# Reading the interface between a minibinder and a Paenibacillus hydrolase

The target is an alpha/beta hydrolase family protein from Paenibacillus, possibly just one domain of it. The binding site spans an exposed strand and its surrounding helices and loops, where hydrophobic patches lie among charged side chains.

Target sequence: MGHLLRFREQLAIFYATESLQIHKLVLWSGVADVERTYHERTDLRRTLKRVLGGSPRSIPEAYLARSPLSKAHKLHCPVLIMHGTSDTQVNYSHGTRMYHWLKRRGANVTFHAYGGQDHRFQENVHEAAVNNMFDWLAAP

Starting binder, 83 residues: DDDDDDDSISIAELLEIFGFDFDDDDDDDGFEPVVVELRVPDGPVWVAMTLFREDDDEDEEAAERFRRLIAERAARGEGISVQ

Here is the predicted structure of the unmutated complex.
Amino acid sequence: MGHLLRFREQLAIFYATESLQIHKLVLWSGVADVERTYHERTDLRRTLKRVLGGSPRSIPEAYLARSPLSKAHKLHCPVLIMHGTSDTQVNYSHGTRMYHWLKRRGANVTFHAYGGQDHRFQENVHEAAVNNMFDWLAAP
Amino acid sequence: DDDDDDDSISIAELLEIFGFDFDDDDDDDGFEPVVVELRVPDGPVWVAMTLFREDDDEDEEAAERFRRLIAERAARGEGISVQ
């Protein structure tokens, strides 16, 4: 099974299993603000402009519409945010901004920061992070 | 988008929280989450990590490692399965 499923295929499988209500959500090194990603990842600007239809200056609404932070008000389940503090692919502030936004709204949100870790955690830290995640999942 | 009586978060809305959308064009470039669904006694859990498809070829290895480490830990837990 060396085939990676595309997003559309994953969505079709998910609907087929009828897992329509999520008990808990873990956001691991997630983007919160796509306009920030555009500015942070100059190597991805051409791709983002092609996918979204322009730059954040010319079509700011498209970047906002694709930014998880603009949809965070729809989250009603407990959320765990995990992020490396030295992440060079998705800046750590994406995690902290999502956390603080949810916290100010009274959401059930927890943050696990991983000091010194980049986007891809060192293996021993990754294993510890998974264990910490499962401890969080087991908590009431 | 208007929801029915339950007004629970839809799968599409949940995935939009990571800033990832599909549209109908034939170019699917962009970023999409790697999602692992766990079944714990109280219900389904999603674990989602961001990948950029344009980063490099090593992102597929990172996605496989991500899924593997979660699955290995889940196998030690009672009443936990990976979808």
């Amino acid at each position: 099974m060396g085939h990676l499923l595309r997003f559309r295929e994953q969505l079709a499988i998910f609907y087929a299993t009828e897992s329509l209500q999520i008990h808990k959500l873990v956001l691991w090194s997630g983007v919160a603000d796509v306009e920030r990603t555009y500015h942070e990842r100059t190597d991805l600007r051409r791709t983002l402009k092609r996918v979204l239809g322009g730059s954040p200056r010319s079509i700011p609404e498209a970047y906002l519409a694709r930014s998880p932070l603009s949809k965070a008000h729809k989250l009603h389940c407990p959320v765990l945010i995990m992020h490396g503090t030295s992440d060079t692919q998705v800046n750590y502030s994406h995690g902290t901004r999502m956390y603080h936004w949810l916290k100010r709204r009274g959401a059930n949100v927890t943050f696990h920061a991983y000091g010194g870790q980049d986007h891809r955690f060192q293996e021993n830290v990754h294993e510890a992070a998974v264990n910490n995640m499962f401890d969080w999942l087991a908590a009431p | 988008d208007d929801d029915d009586d339950d007004d629970s978060i839809s799968i599409a809305e949940l995935l939009e929280i990571f800033g990832f959308d599909f549209d109908d064009d034939d170019d699917d470039d962009g970023f999409e989450p790697v999602v692992v669904e766990l079944r714990v006694p109280d219900g389904p859990v999603w674990v989602a990590m961001t990948l950029f498809r344009e980063d490099d070829d090593e992102d597929e290895e990172a996605a496989e490692r991500f899924r593997r480490l979660i699955a290995e830990r889940a196998a030690r837990g009672e009443g936990i399965s990976v979808q």

All structures and binding effects here are computed estimates, still awaiting experimental confirmation.

In the starting model, the binder's second strand pairs with the target's backbone from H23 to W28. The binder's second helix lies between target L11 and L75, and its third helix runs from target R120 to F134. Each design adds a mutation to the running best, initially the starting binder.

## Helical contacts and a neighboring loop

I11L has no appreciable predicted effect on binding. In the binder's second helix, I11 packs against target L11, F14, Y15 and L20, whereas leucine touches only target L11 and Y15. This hydrophobic patch seems to accept either shape, and the running best is unchanged.

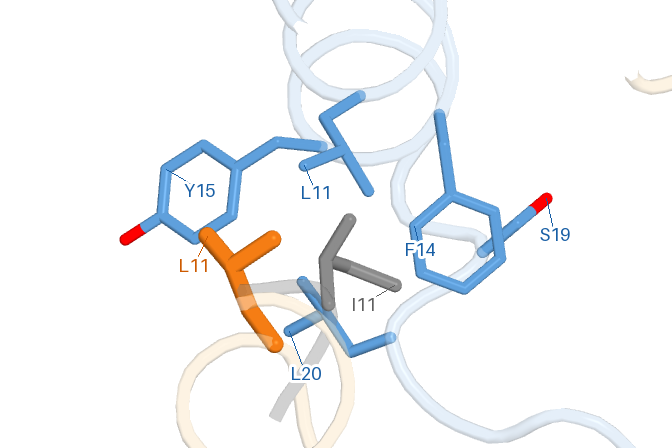
I11L beside target L11, F14, Y15 and L20, with the old side chain gray, the new one orange and target residues blue. The close-ups each come from a single predicted structure, whose polar contacts are dashed; the discussion ignores those that don't recur across predictions.

R65K against the running best is a predicted tie. Arginine, in the binder's third helix, hydrogen-bonds to target H126 and the F121 backbone while packing against target E123 and H126. Lysine trades all this for a salt bridge to target E123, which may compensate. R65 stays.

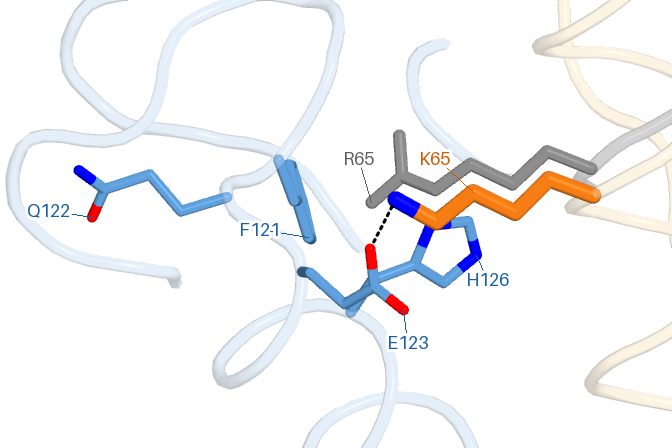
R65K with target F121, Q122, E123 and H126.

For I17L, computed binding is essentially unaltered. Both side chains reach from the binder's second helix to target P68, K71 and L75. Moving the branch point preserves size and hydrophobicity, which are probably what matter here. I17 stays.

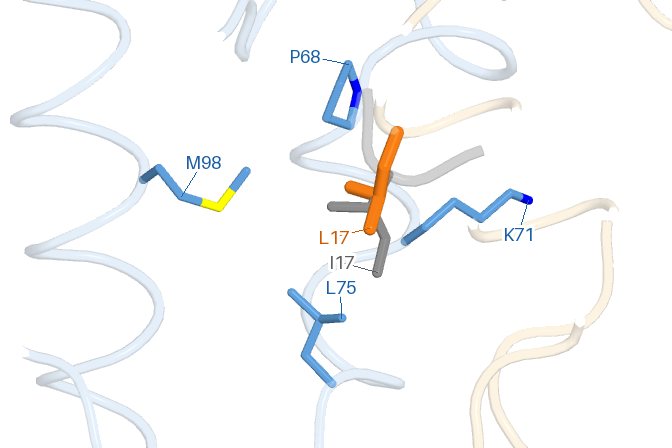
I17L with target P68, K71, L75 and M98.

Carrying R65H, the binder is expected to attach about as firmly as before. Histidine replaces arginine's contacts with a hydrogen bond to target E123. Since three different polar residues perform similarly, arginine's particular network appears dispensable. The mutation is not kept.

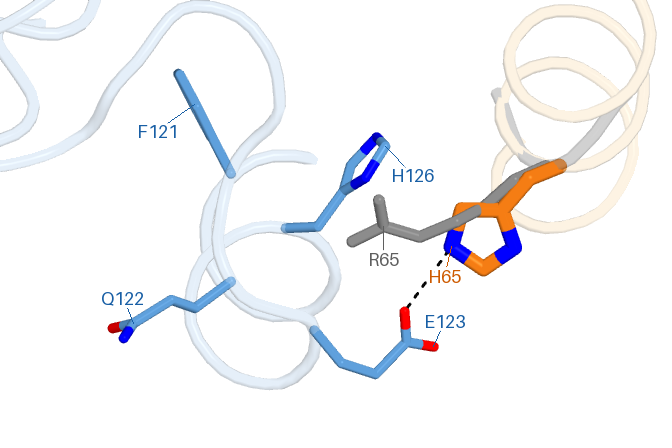
R65H with target F121, Q122, E123 and H126.

For G19K, predicted affinity holds steady. This glycine, in the loop after the binder's second helix, only grazes target R66 and P68, and lysine merely brushes target R66. The added side chain finds no real partner and is not retained.

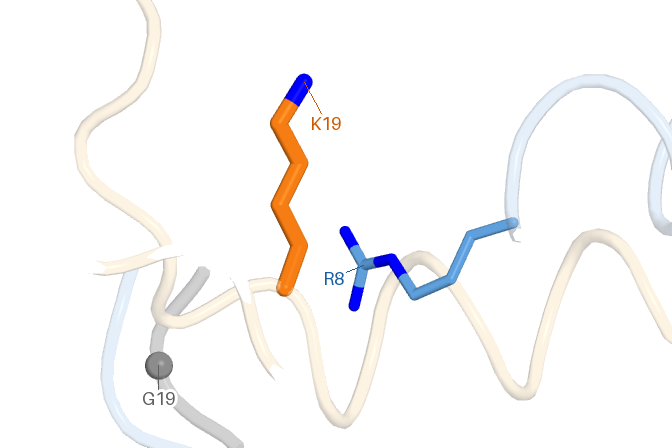
G19K near target R8, with the old binder laid onto the new pose.

According to the prediction, F20I binds much like the running best. Next along the same binder loop, F20 makes only glancing contact with target R66, and isoleucine has no lasting contact. In this pose the ring seems to offer little to lose. F20 stays.

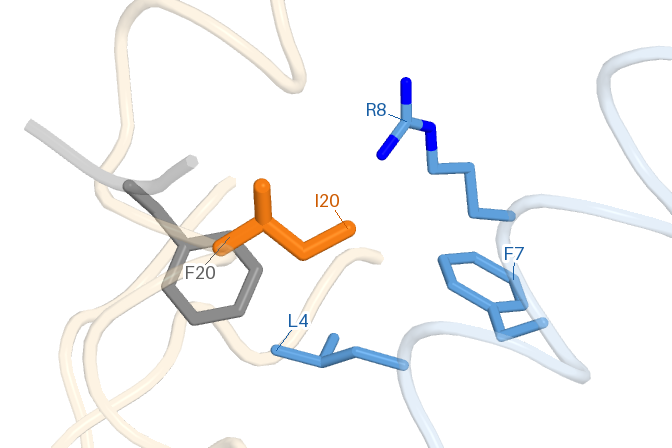
F20I with target L4, F7 and R8.

The predicted effect of E16D on binding is neutral. Glutamate in the binder's second helix packs against target K71, while the shorter aspartate forms a salt bridge with target R8. This looks like an even exchange, and the starting binder remains the running best.

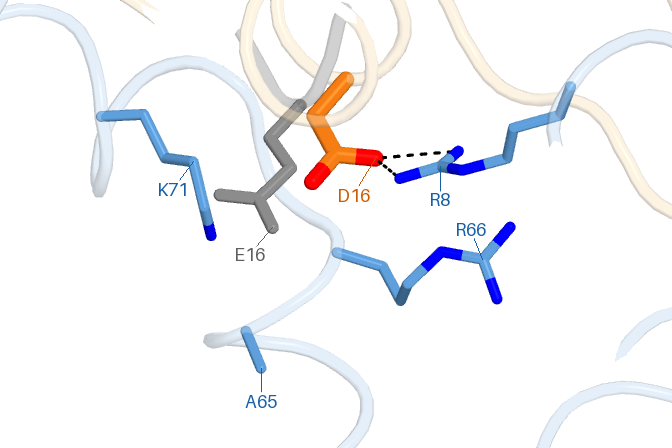
E16D with target R8, A65, R66 and K71.

## Acidic residues facing target R120 and K74

E58L against the running best gives a predicted advantage to the variant. Glutamate, in the loop before the binder's third helix, forms a salt bridge with target R120, but leucine has no persistent target contact. Far away, binder I9 and I11 gain backbone hydrogen bonds to target I22 and L20, respectively.

The local contacts do not explain the gain. Removing a charge from a very acidic stretch might help the binder settle, though that is conjecture. E58L is carried forward as the running best.

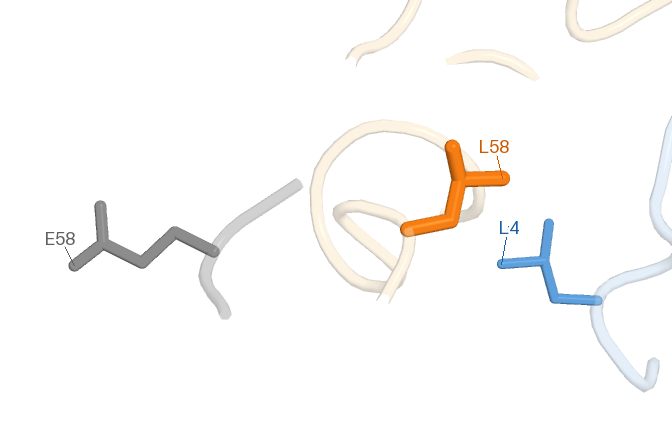
E58L near target L4, with the old binder laid onto the new pose.

For E13D, computed binding is about the same. In the running best, E13 of the binder's second helix scarcely reaches target K74, whereas aspartate packs against it and forms a salt bridge. Such surface pairs often gain little because water already solvates both charges well. E13 stays.

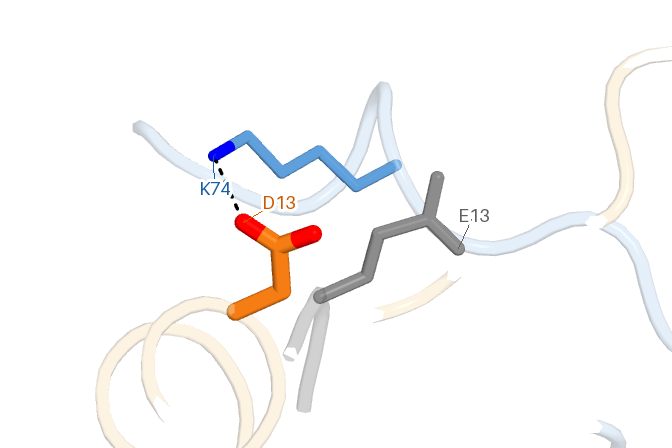
E13D with target K74.

## The binder's strands and third helix

Carrying L38F, the binder is expected to attach far less firmly. Leucine in its first strand packs against target F134. Phenylalanine also reaches target L137, but the pose shifts, and the backbone hydrogen bonds from binder I9 and I11 disappear. The ring probably needs more room than this spot offers, so L38 stays.

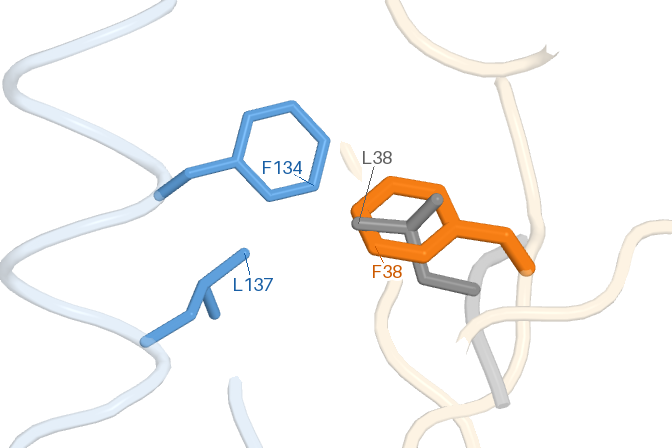
L38F with target F134 and L137.

For F66Y, predicted affinity declines. F66 in the binder's third helix packs against target W28. Tyrosine keeps that contact, touches target H126 and hydrogen-bonds to the target H119 backbone, while binder R65 loses its salt bridge to target E123. The new bond may not repay the cost of taking a hydroxyl out of water. F66 stays.

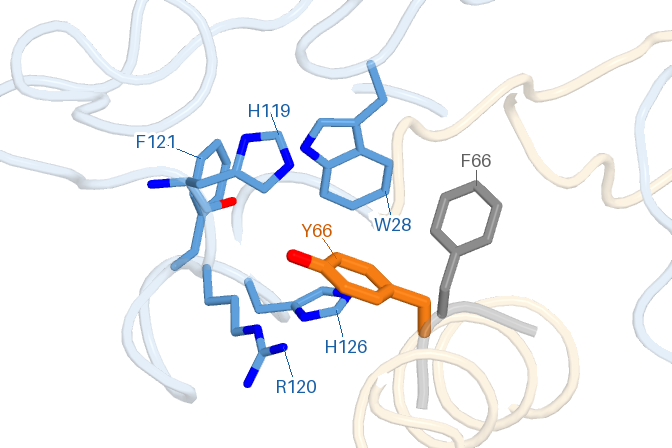
F66Y with target W28, H119, R120, F121 and H126.

According to the prediction, R73H binds worse than the running best. Further along the same helix, arginine packs against target V130 and F134 and hydrogen-bonds to target N131. Histidine keeps these partners and also packs against target N131, so the contacts do not account for the decline. Arginine's reach or charge may matter, and it is retained.

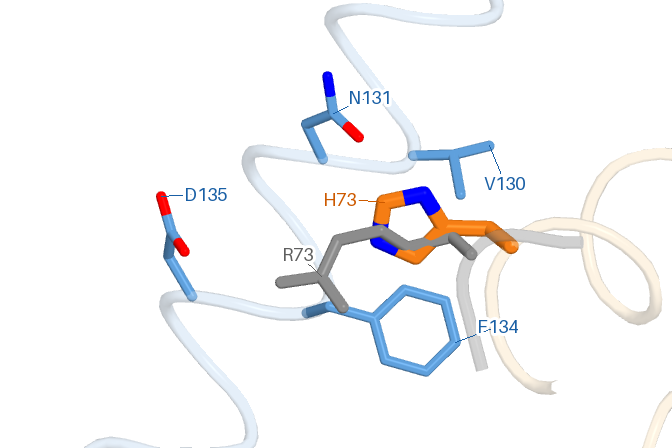
R73H with target V130, N131, F134 and D135.

E37K has a negligible predicted effect on binding. Both side chains extend from the binder's first strand to pack against target F14, and lysine adds a salt bridge with target E18. The loss of backbone hydrogen bonds at binder I9 and I11 may offset this. E37 stays.

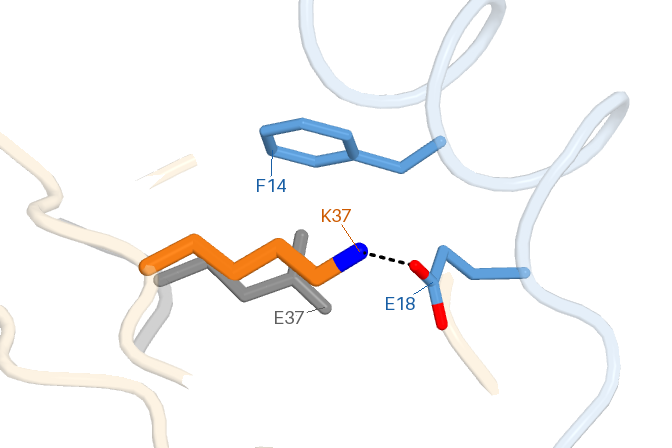
E37K with target F14 and E18.

V45F against the running best gives a large predicted advantage to the running best. Valine, on the binder's pairing strand, packs against target K24 and L137. With phenylalanine, no reliable pose emerges, so its contacts cannot be read. A plausible explanation is that the ring crowds the paired strands apart. V45 stays.

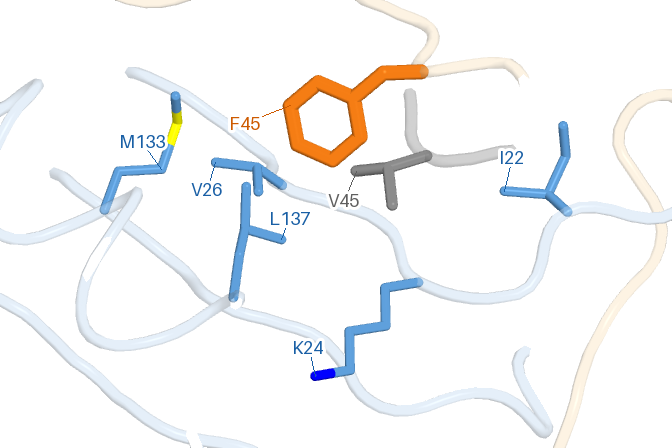
V45F laid onto the earlier design's pose, with target I22, K24, V26, M133 and L137.

## The surfaces around target K71 and W28

For I17L, now on the E58L background, computed binding is again essentially unaltered. Leucine keeps isoleucine's contacts with target P68, K71 and L75, reinforcing the idea that either aliphatic shape fits. It is not carried forward.

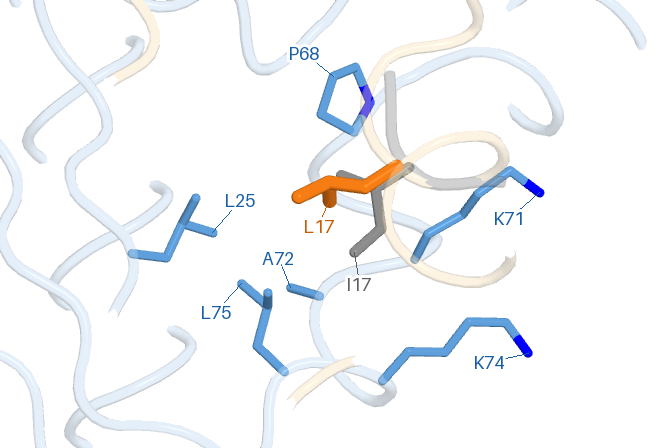
I17L with target L25, P68, K71, A72, K74 and L75.

Carrying E16I, the binder is expected to attach more firmly. In the running best, this glutamate in the binder's second helix packs against target K71 and K74 and forms a salt bridge with the latter. Isoleucine packs against target R66 and K71. The pose shifts, with binder S8 and I9 leaving target Q21 and I22 for target K74.

Arginine and lysine have long hydrocarbon stems, which may suit a nonpolar partner better than either acid tried here, although the shift could also contribute. E16I/E58L becomes the running best.

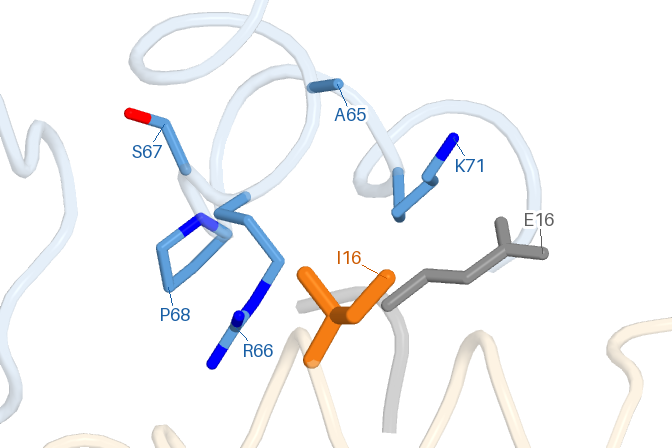
E16I with target A65, R66, S67, P68 and K71, the old binder laid onto the new pose.

For M49F, predicted affinity falls sharply. Both residues pack against target W28 from the binder's pairing strand. With phenylalanine, however, the pose shifts, and binder S8 and I9 lose their contacts with target K74. Flexible methionine can probably mold itself to a space that a rigid ring cannot fit. M49 stays.

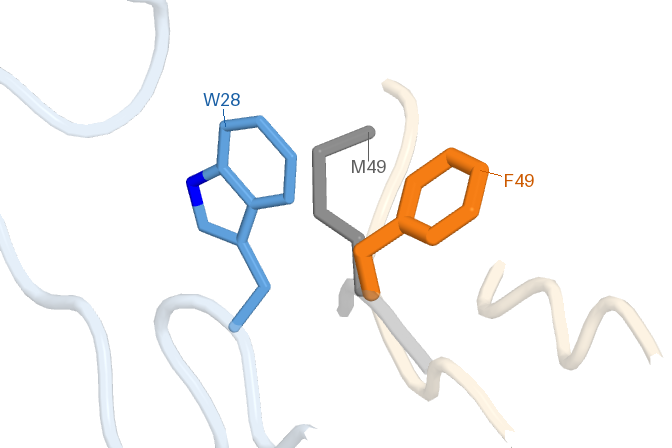
M49F with target W28.

According to the prediction, D7A binds about as well as the running best. D7, in the binder's first helix, makes a backbone hydrogen bond to target H76, while alanine only skims target K74 and H76. Binder S8 also loses its hydrogen bond to target K74, suggesting that these peripheral bonds matter little. D7 stays.

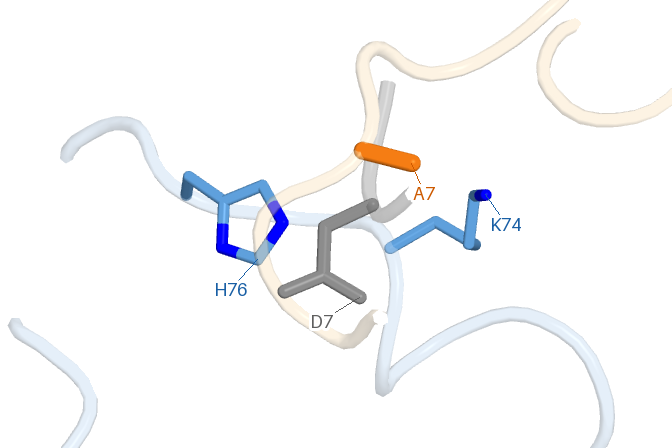
D7A with target K74 and H76.

## What this target wants from a binder

The best design overall is E16I/E58L, which has a confidently modelled interface and is predicted to bind better than the starting binder.

Final sequence: DDDDDDDSISIAELLIIFGFDFDDDDDDDGFEPVVVELRVPDGPVWVAMTLFREDDDLDEEAAERFRRLIAERAARGEGISVQ

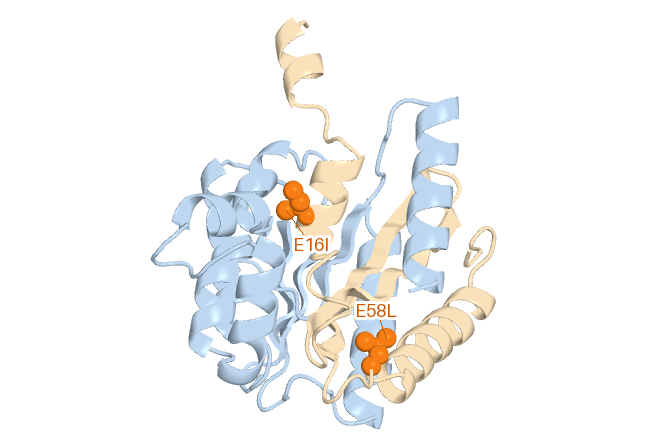
The final complex, with the target pale blue, the binder pale orange and side chains that differ from the start as orange spheres.

The modelled interface centers on binder P44, W46, A48 and T50 pairing with the target backbone from H23 to W28. Around this strand, the predictions favor closely fitted hydrophobic side chains on the binder: compact V45 against target K24 and L137, flexible M49 and hydroxyl-free F66 against target W28, and L38 against target F134. Nearby, they prefer arginine to histidine at binder position 73.

On the binder's second helix, the predictions accept isoleucine or leucine at positions 11 and 17, and favor isoleucine over glutamate at 16, against the stems of target R66 and K71. They also favor leucine over glutamate at binder position 58, for reasons that remain unclear. Binder positions 7, 13, 19, 20, 37 and 65 tolerate the substitutions tried.

Above all, the predictions argue against placing bulky rings at binder positions 38, 45 and 49. They also caution against judging a mutation by its new contacts alone: added salt bridges bring no clear predicted gain here, and both retained mutations give one up.